Nanobody design against a DUF1659 protein

The site on this target, a DUF1659 domain-containing protein from Eubacteriales, posed a problem of mixed chemistry. A binder had to cover a helical surface of alanine, valine and leucine, whose side chains offer no hydrogen bonds, while accommodating acidic residues at one end and a polar loop alongside. The structures and binding effects described here all came from computational prediction, not from measurement.

Target sequence: MPVTRVATGSALRLVLQTGVDEQGNPITRNKTLSNVKTSASDEDVYAVAALLAGLQDYGVNNILRIDSGALQNS

Starting nanobody sequence: QVQLVESGGGSVQAGGSLRLSCVASGDTSKIRVTGWFRQAPGKEREGVAALTMKTGFTYYADSVKGRFTVSLDNAKNTVYLQMNSLKPEDTALYYCAALVFRRTPDGTPRNEIYWGQGTQVTVSA

The two are predicted to dock like this:
């Protein structure tokens, strides 16, 4: 029987550098946008993230898209 | 260059509505995303809503989802924020911002963000 994947959610994660520790290593914080429609294009999601990141006082190390799915035995 | 001018702020009682306008001028065809942001005294500025100009994709912060709606009138180069069911915690200085994709003279891509001056929204209990 075929197994199918049904999209259940998409999130966008900003990995922000908030400082450095005593050894000089970056300290990071995630900011996650959990209201991303699964059908949203990567380009649209990136553009929104880029605008939101530009308002942070912190540098942006990464912008990640995280997709979730349920596996079903159809 | 892009200039943004906000208007529509004011004072309203809890449960009321306001509509903010962000009029863009200059090189407006290059705007990728327009967003609304707010800053209350003593707090960090936060993103409230955003709209992609070409495709109409919208984003809302959890605190305003279902109450605020962002929209575009292309003919007027105007992005609106309709704010319904306002609460005292919505009190803030509201800013419009626009993201533009640019290249440096050596061809390196970069994004530029243009800001309006802000419009005050005050919601009394």
């Amino acid at each position: 029987m075929p197994v199918t994947r049904v999209a259940t959610g998409s999130a966008l994660r900003l990995v922000l550098q908030t400082g450095v520790d005593e050894q000089g290593n970056p300290i990071t914080r995630n900011k996650t946008l959990s209201n991303v429609k699964t059908s949203a294009s990567d380009e649209d999601v990136y553009a929104v993230a880029a605008l939101l990141a530009g308002l942070q006082d912190y540098g942006v190390n990464n912008i990640l898209r995280i997709d979730s799915g349920a596996l079903q035995n159809s | 260059q892009v200039q943004l001018v906000e208007s529509g702020g004011g004072s309203v009682q809890a449960g009321g509505s306001l509509r903010l306008s962000c009029v863009a001028s200059g090189d407006t065809s290059k705007i990728r995303v327009t967003g609304w942001f707010r800053q209350a005294p003593g707090k960090e500025r936060e993103g409230v809503a955003a709209l992609t100009m070409k495709t109409g994709f919208t984003y809302y912060a959890d605190s305003v989802k279902g109450r605020f709606t962002v929209s575009l009138d292309n003919a007027k180069n105007t992005v609106y924020l309709q704010m319904n069911s306002l609460k005292p915690e919505d009190t803030a200085l509201y800013y419009c911002a626009a993201l533009v994709f640019r290249r440096t003279p050596d061809g390196t891509p970069r994004n530029e963000i243009y800001w309006g001056q802000g419009t005050q929204v005050t919601v009394s209990a």

Numbering runs sequentially along each chain and follows no antibody scheme. At the start, binder V33, F37, L99, I113 and W115 covered the target's nonpolar stretch from A47 to L55. CDR2 lay against target D44 and V48, and the framework just beyond it met target N35. Each mutant was made from, and compared with, the best design up to that point, called the parent.

The binder with N111E was predicted to be a hit comparable to the parent. In CDR3, the asparagine had only grazed target Y46 and A50, whereas the glutamate formed a hydrogen bond to Y46. A bond at the rim of an interface competes with water, which may explain why it added so little. The edit was not kept.

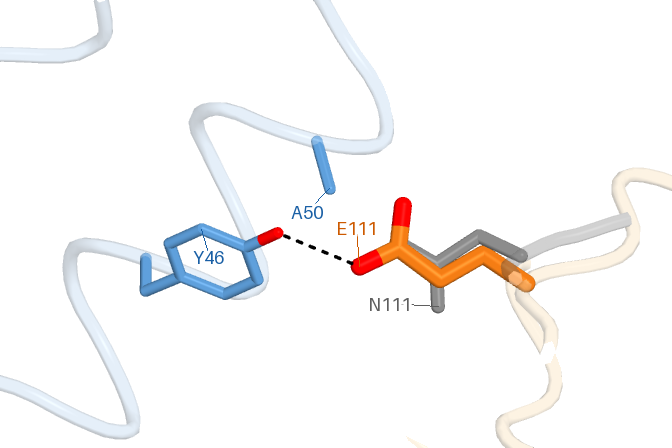
Binder edit N111E beside target Y46 and A50, with the old side chain in gray, the new one in orange and target residues in blue. Throughout, dashed lines are the polar contacts of just the one model drawn; some don't hold up in repeat predictions, and the text doesn't count them.

The N111Y mutant's affinity was estimated to be close to that of the parent. The tyrosine turned a glancing approach to target A50 into real packing, but an alanine probably offered the ring too little surface to matter. The binder retained N111.

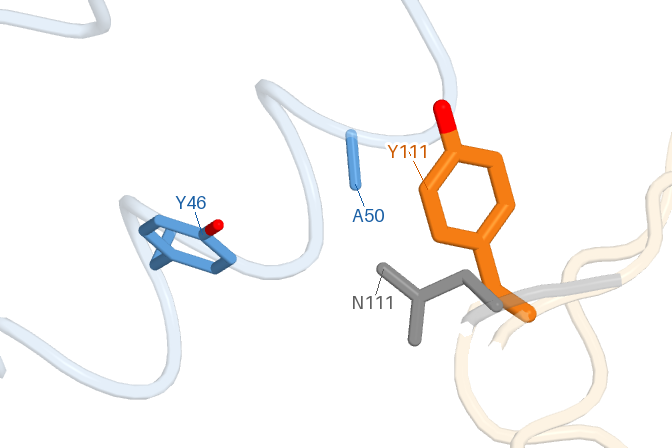
Binder edit N111Y with target Y46 and A50.

When V33T was introduced into CDR1, predicted binding held steady. Threonine, similar in shape to valine, preserved the contacts with target A47, V48 and L51 and added a hydrogen bond to the A47 backbone. That bond may only have repaid the cost of taking a hydroxyl out of water. Valine stayed.

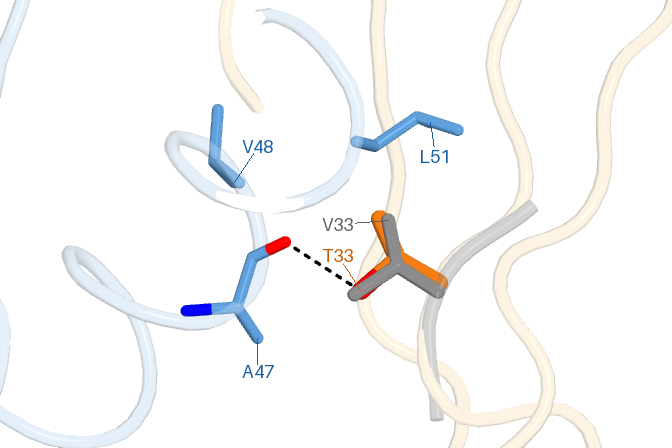
Binder edit V33T with target A47, V48 and L51.

With T52E engineered into CDR2, the nanobody was modelled as a looser partner than the parent. The threonine had rested against target D44, and the mutant could not be placed reliably on the target. A longer, negatively charged side chain would plausibly be unwelcome beside an aspartate, though no dependable structure confirmed this. The edit was dropped.

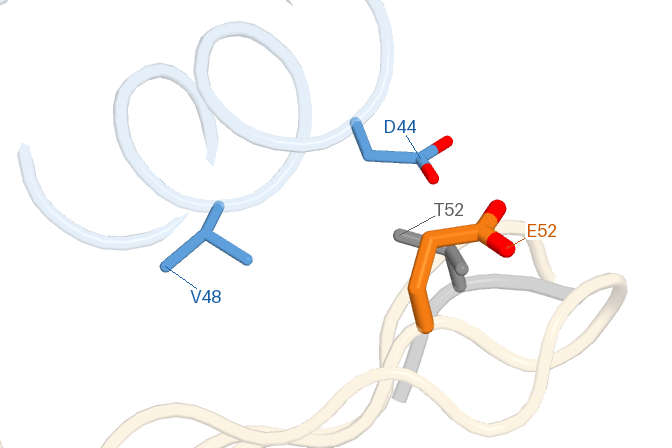
Binder edit T52E with target D44 and V48.

The V33A mutant was a computed hit on a par with the parent. Alanine gave up the valine's packing against target A47, V48 and L51, only brushing A47 and L51, while binder R32 gained a salt bridge to target E43. Either the bridge compensated or the valine had contributed little. The parent was unchanged.

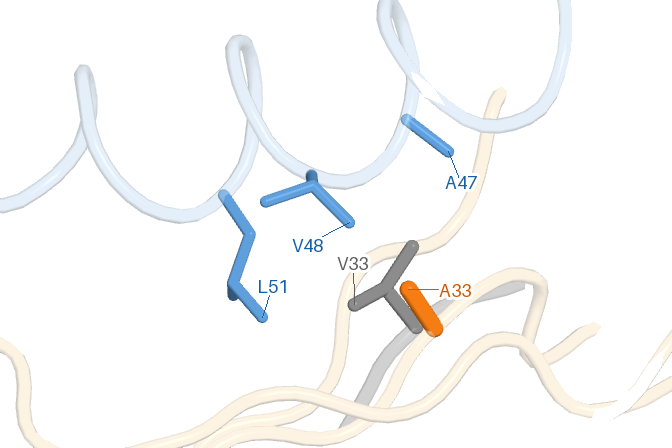
Binder edit V33A with target A47, V48 and L51.

For V33D, estimated affinity was near the parent's. The aspartate still lay against target A47 and L51 and was modelled with a hydrogen bond to the V48 backbone. Binder R32 again paired with target E43, and binder Y59 reached target V36. These gains may have offset the usual penalty for placing a charge on a nonpolar surface. The edit was not retained.

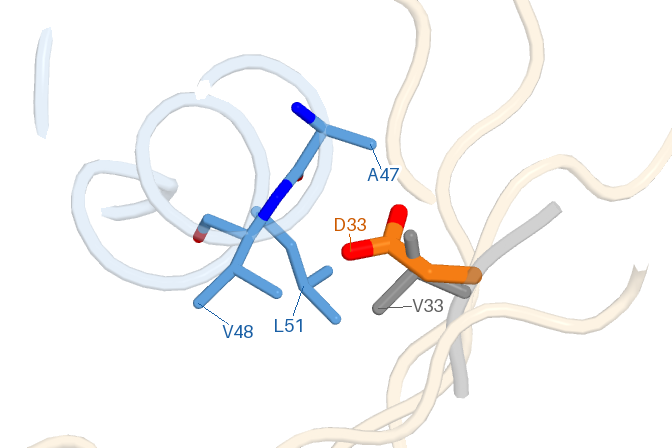
Binder edit V33D with target A47, V48 and L51.

When A98G was made in CDR3, modelled binding stayed level. The alanine had been at the limit of contact with target L51, and glycine made no lasting contact, so little was apparently lost with the methyl group. The salt bridge from binder R32 to target E43 appeared here too, without a net benefit. Alanine remained.

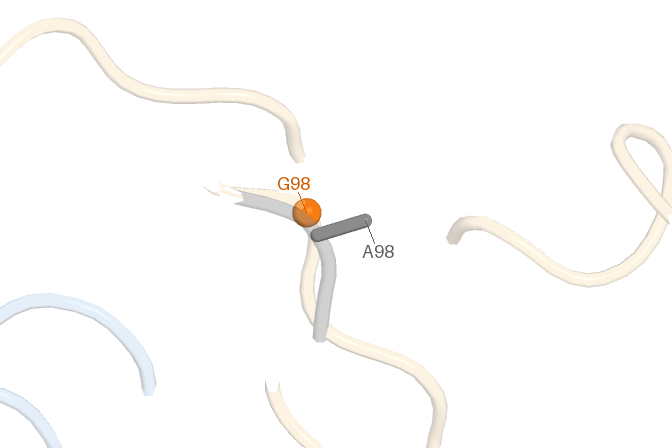
Close-up of binder edit A98G.

Engineering G35K into CDR1 gave a far looser predicted partner than the parent. The glycine had sat just within reach of target L51, and with lysine there no trustworthy binding arrangement emerged. The likely difficulty was fitting a long, charged side chain into a tight space facing nonpolar residues. The edit was discarded.

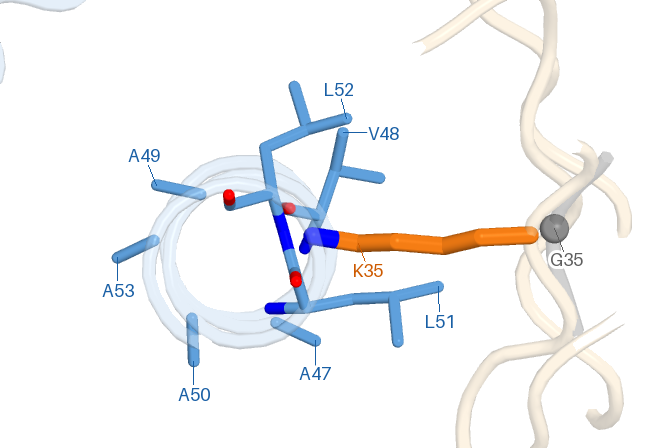
Binder edit G35K, laid onto the parent's pose, with target residues A47 through A53.

The binder with F57Y was predicted to be a stronger hit than the parent. The CDR2 ring kept its contacts with target A40, D44 and V48, and now also lay against K37 and hydrogen-bonded to its backbone. Loops often leave backbone groups free, so the added hydroxyl seems to have found a partner without sacrificing any packing. This mutant became the parent.

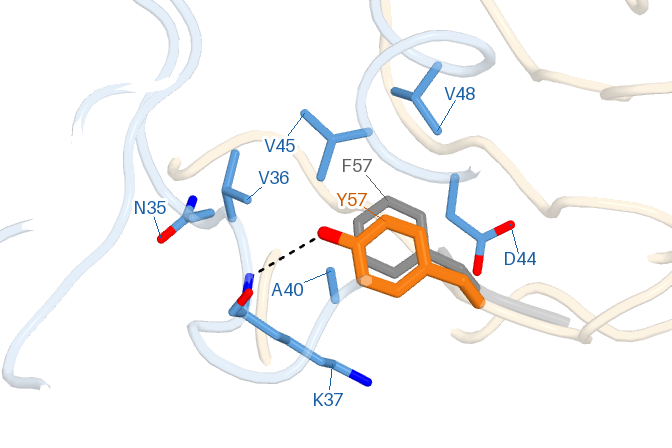
Binder edit F57Y with target residues including K37, A40, D44 and V48.

The F101R mutant's affinity was estimated to be about that of the new parent. The CDR3 phenylalanine had leaned on target Y46 and A47, while arginine found no consistent partner. That this loss went unpenalized suggested the ring's contacts were dispensable. The edit was not carried forward.

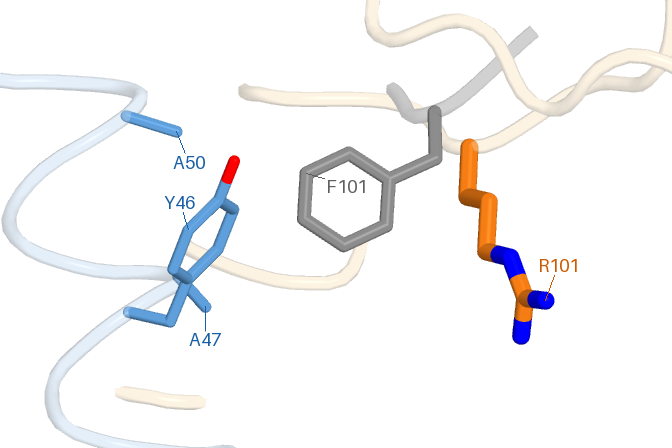
Binder edit F101R with target Y46, A47 and A50.

When L99P was introduced into CDR3, predicted binding declined. In this parent the leucine covered target A50 and L51. Proline reached only L51, and binder F101 lost its hold on target Y46 and A47. Since F101 had been replaceable, the cost more probably came from the shorter side chain or from proline's restriction of the backbone. Leucine was kept.

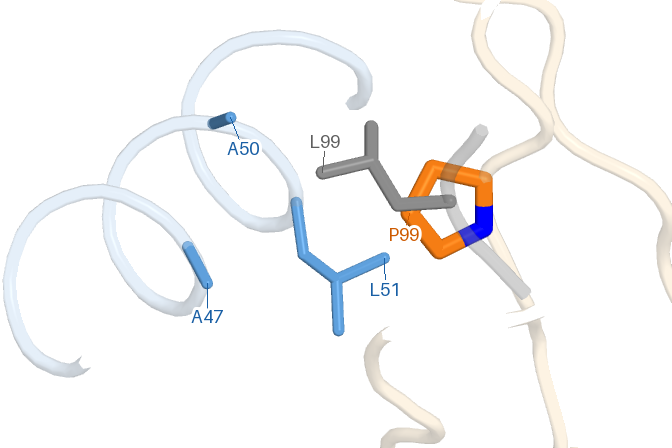
Binder edit L99P with target A47, A50 and L51.

With N111L built in, the nanobody was expected to be a much looser partner than the parent. The asparagine had only skimmed target Y46 and A50, yet the mutant had no dependable placement. The contacts did not explain this, particularly as glutamate and the larger tyrosine had been tolerated here before F57Y was added. The edit was rejected.

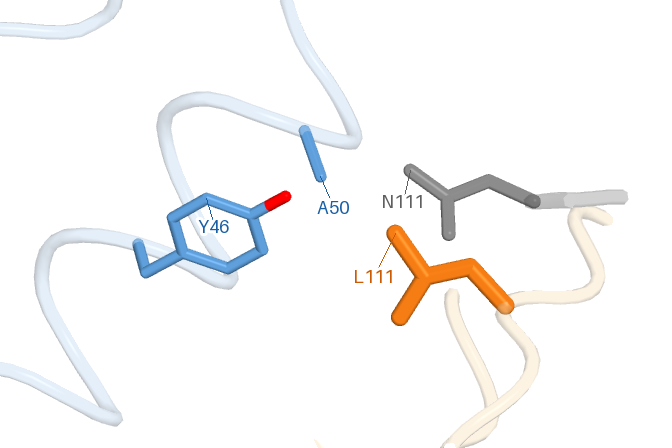
Binder edit N111L with target Y46 and A50.

The binder with R32Y came out as a predicted hit similar to the parent. This CDR1 edit removed the salt bridge to target E43 and put no stable contact in its place, and binder F101 also came away from target Y46 and A47. The bridge therefore appeared to be worth little, as is common for charge pairs exposed to water. Arginine stayed.

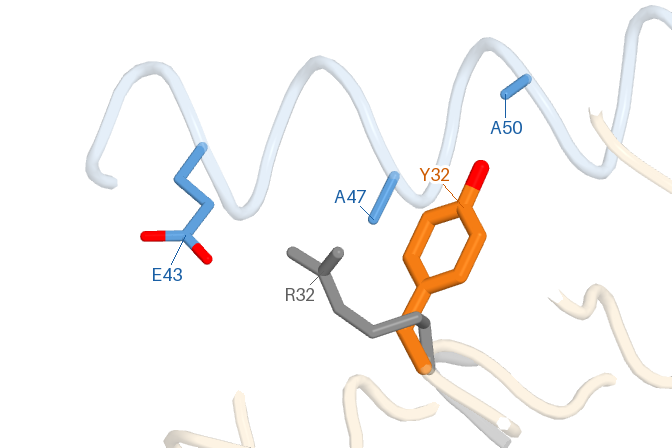
Binder edit R32Y with target E43, A47 and A50.

The affinity estimated for I113A was close to the parent's. Shortening this CDR3 side chain removed its packing against target L51 and G54, while binder T52 gained a hydrogen bond to target D44. The two changes may have balanced, or the isoleucine may have mattered little. The edit was not adopted.

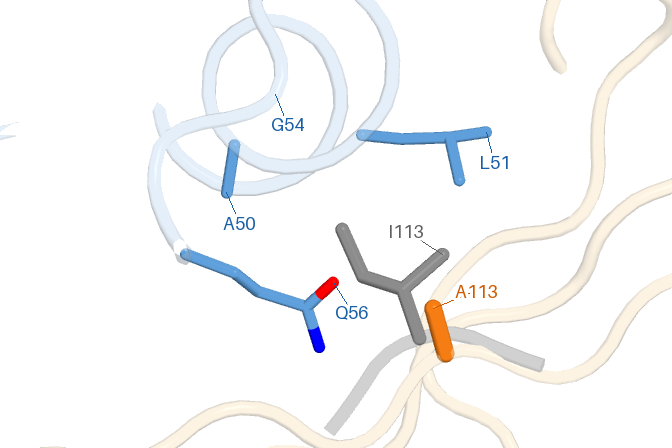
Binder edit I113A with target A50, L51, G54 and Q56.

When T52Q was introduced, computed binding fell sharply. The threonine had nestled against target D44, and the mutant settled into no credible complex. Glutamine is neutral, so charge repulsion could not account for both losses at this position. The length it shares with glutamate was the likelier cause, suggesting room for only a compact residue. Threonine was kept.

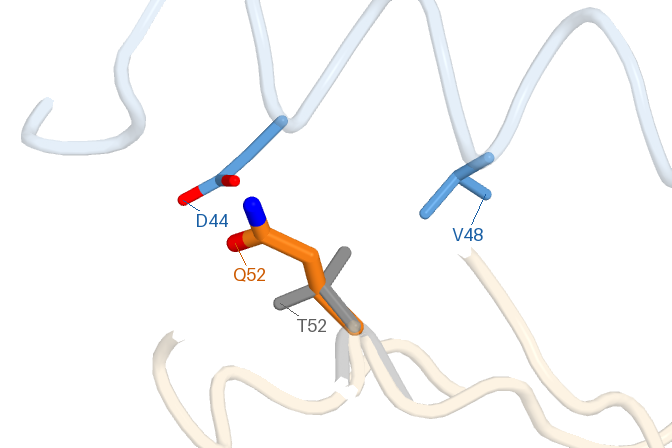
Binder edit T52Q, laid onto the parent's pose, with target D44 and V48.

Engineering in Y57I made the nanobody a looser partner in the prediction. Isoleucine lost the hydrogen bond to the target K37 backbone and the contact with V48, and scarcely reached K37, A40 and D44. Binder Y59 also slipped off target N35. A short, branched side chain apparently could not span helix and loop as the ring had, and tyrosine remained.

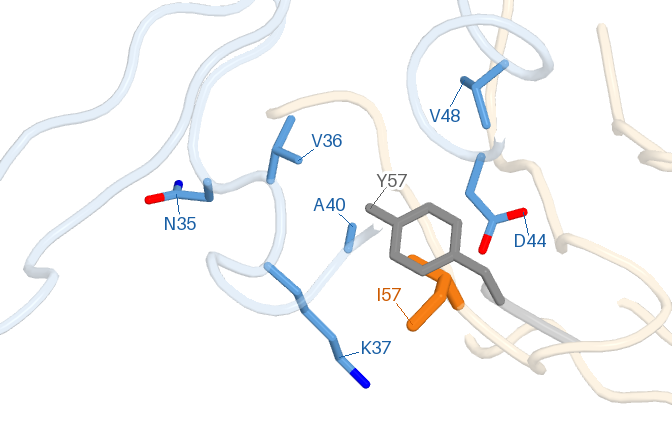
Binder edit Y57I with target residues including K37, A40, D44 and V48.

The binder with Y59W was modelled as a stronger hit than the parent. Tryptophan preserved this CDR2 position's contacts with target N35, V48 and L52, extended to L33 and hydrogen-bonded to the S34 backbone. Binder T52 also gained a hydrogen bond to target D44. The indole probably suited this boundary by offering a broad face to the nonpolar residues and an NH to the loop. The edit joined F57Y in the parent.

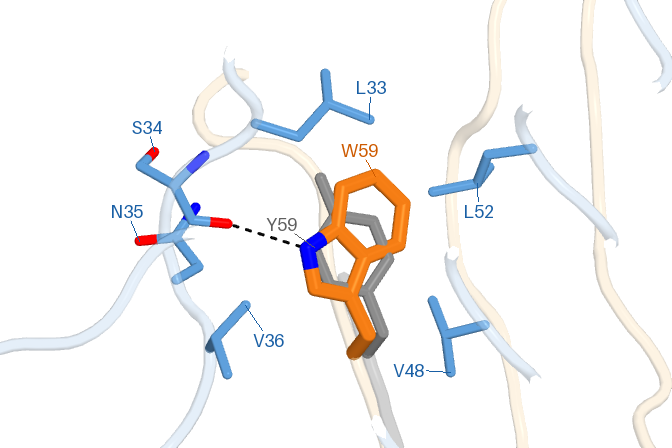
Binder edit Y59W with target residues including L33, S34, N35, V48 and L52.

The A97M mutant's affinity was estimated to be higher than the parent's. At the base of CDR3, alanine had hardly reached target L51, whereas methionine lay against both L51 and L55. Binder K54 gained a salt bridge to target E43, while binder F37 lost contact with target L51 and L52, and binder W115 with target L55. The flexible, nonpolar methionine may have fitted the leucines better than those framework rings had. The edit was kept.

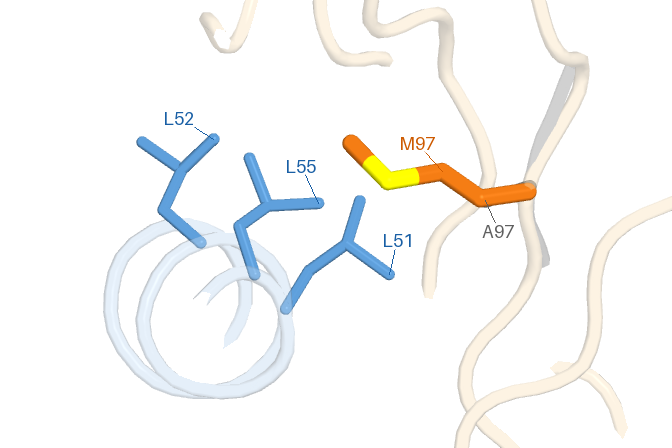
Binder edit A97M with target L51, L52 and L55.

The best design overall was F57Y/Y59W/A97M. It was predicted to bind far better than the starting nanobody, although confidence in its modelled interface was only moderate.

Final nanobody sequence: QVQLVESGGGSVQAGGSLRLSCVASGDTSKIRVTGWFRQAPGKEREGVAALTMKTGYTWYADSVKGRFTVSLDNAKNTVYLQMNSLKPEDTALYYCMALVFRRTPDGTPRNEIYWGQGTQVTVSA

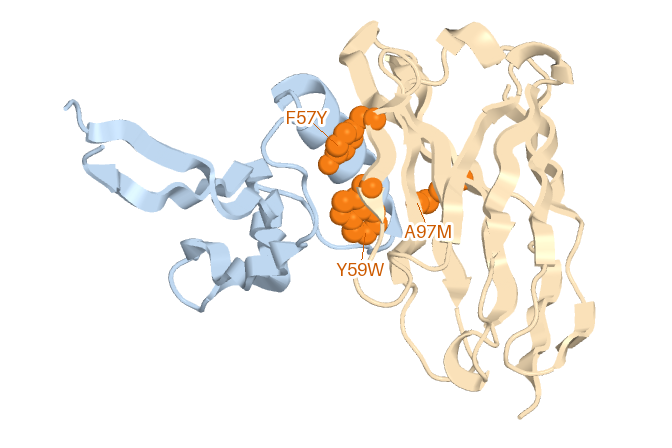
The whole final complex, with the target in pale blue, the binder in pale orange and the side chains of F57Y/Y59W/A97M as orange spheres.

Taken together, the predictions favored a binder that covered the target's nonpolar helix while hydrogen-bonding to the backbone of the neighboring loop. Aromatic residues with a polar group did both jobs in CDR2: tyrosine at binder position 57 linked target V48 and D44 to K37, and tryptophan at 59 linked target V48 and L52 to S34. At binder position 97, the predictions preferred a nonpolar side chain long enough to reach target L51 and L55. Around these, binder T52 and T55 hydrogen-bonded to target D44, binder K54 paired with target E43, and binder Y60 and D62 held target N35, though of these supporting positions only 52 was edited.

The predictions favored keeping binder position 52 compact and avoiding lysine at 35, proline at 99 and loss of the ring at 57. Leucine at 111 was also strongly disfavored, for no evident reason. The edits tried at binder positions 32, 33, 98, 101 and 113 left predicted binding about the same, as did the added hydrogen bond or packing at 111. Predicted gains came where a larger side chain kept its position's existing contacts and reached further, toward the loop backbone or the leucines of the helix.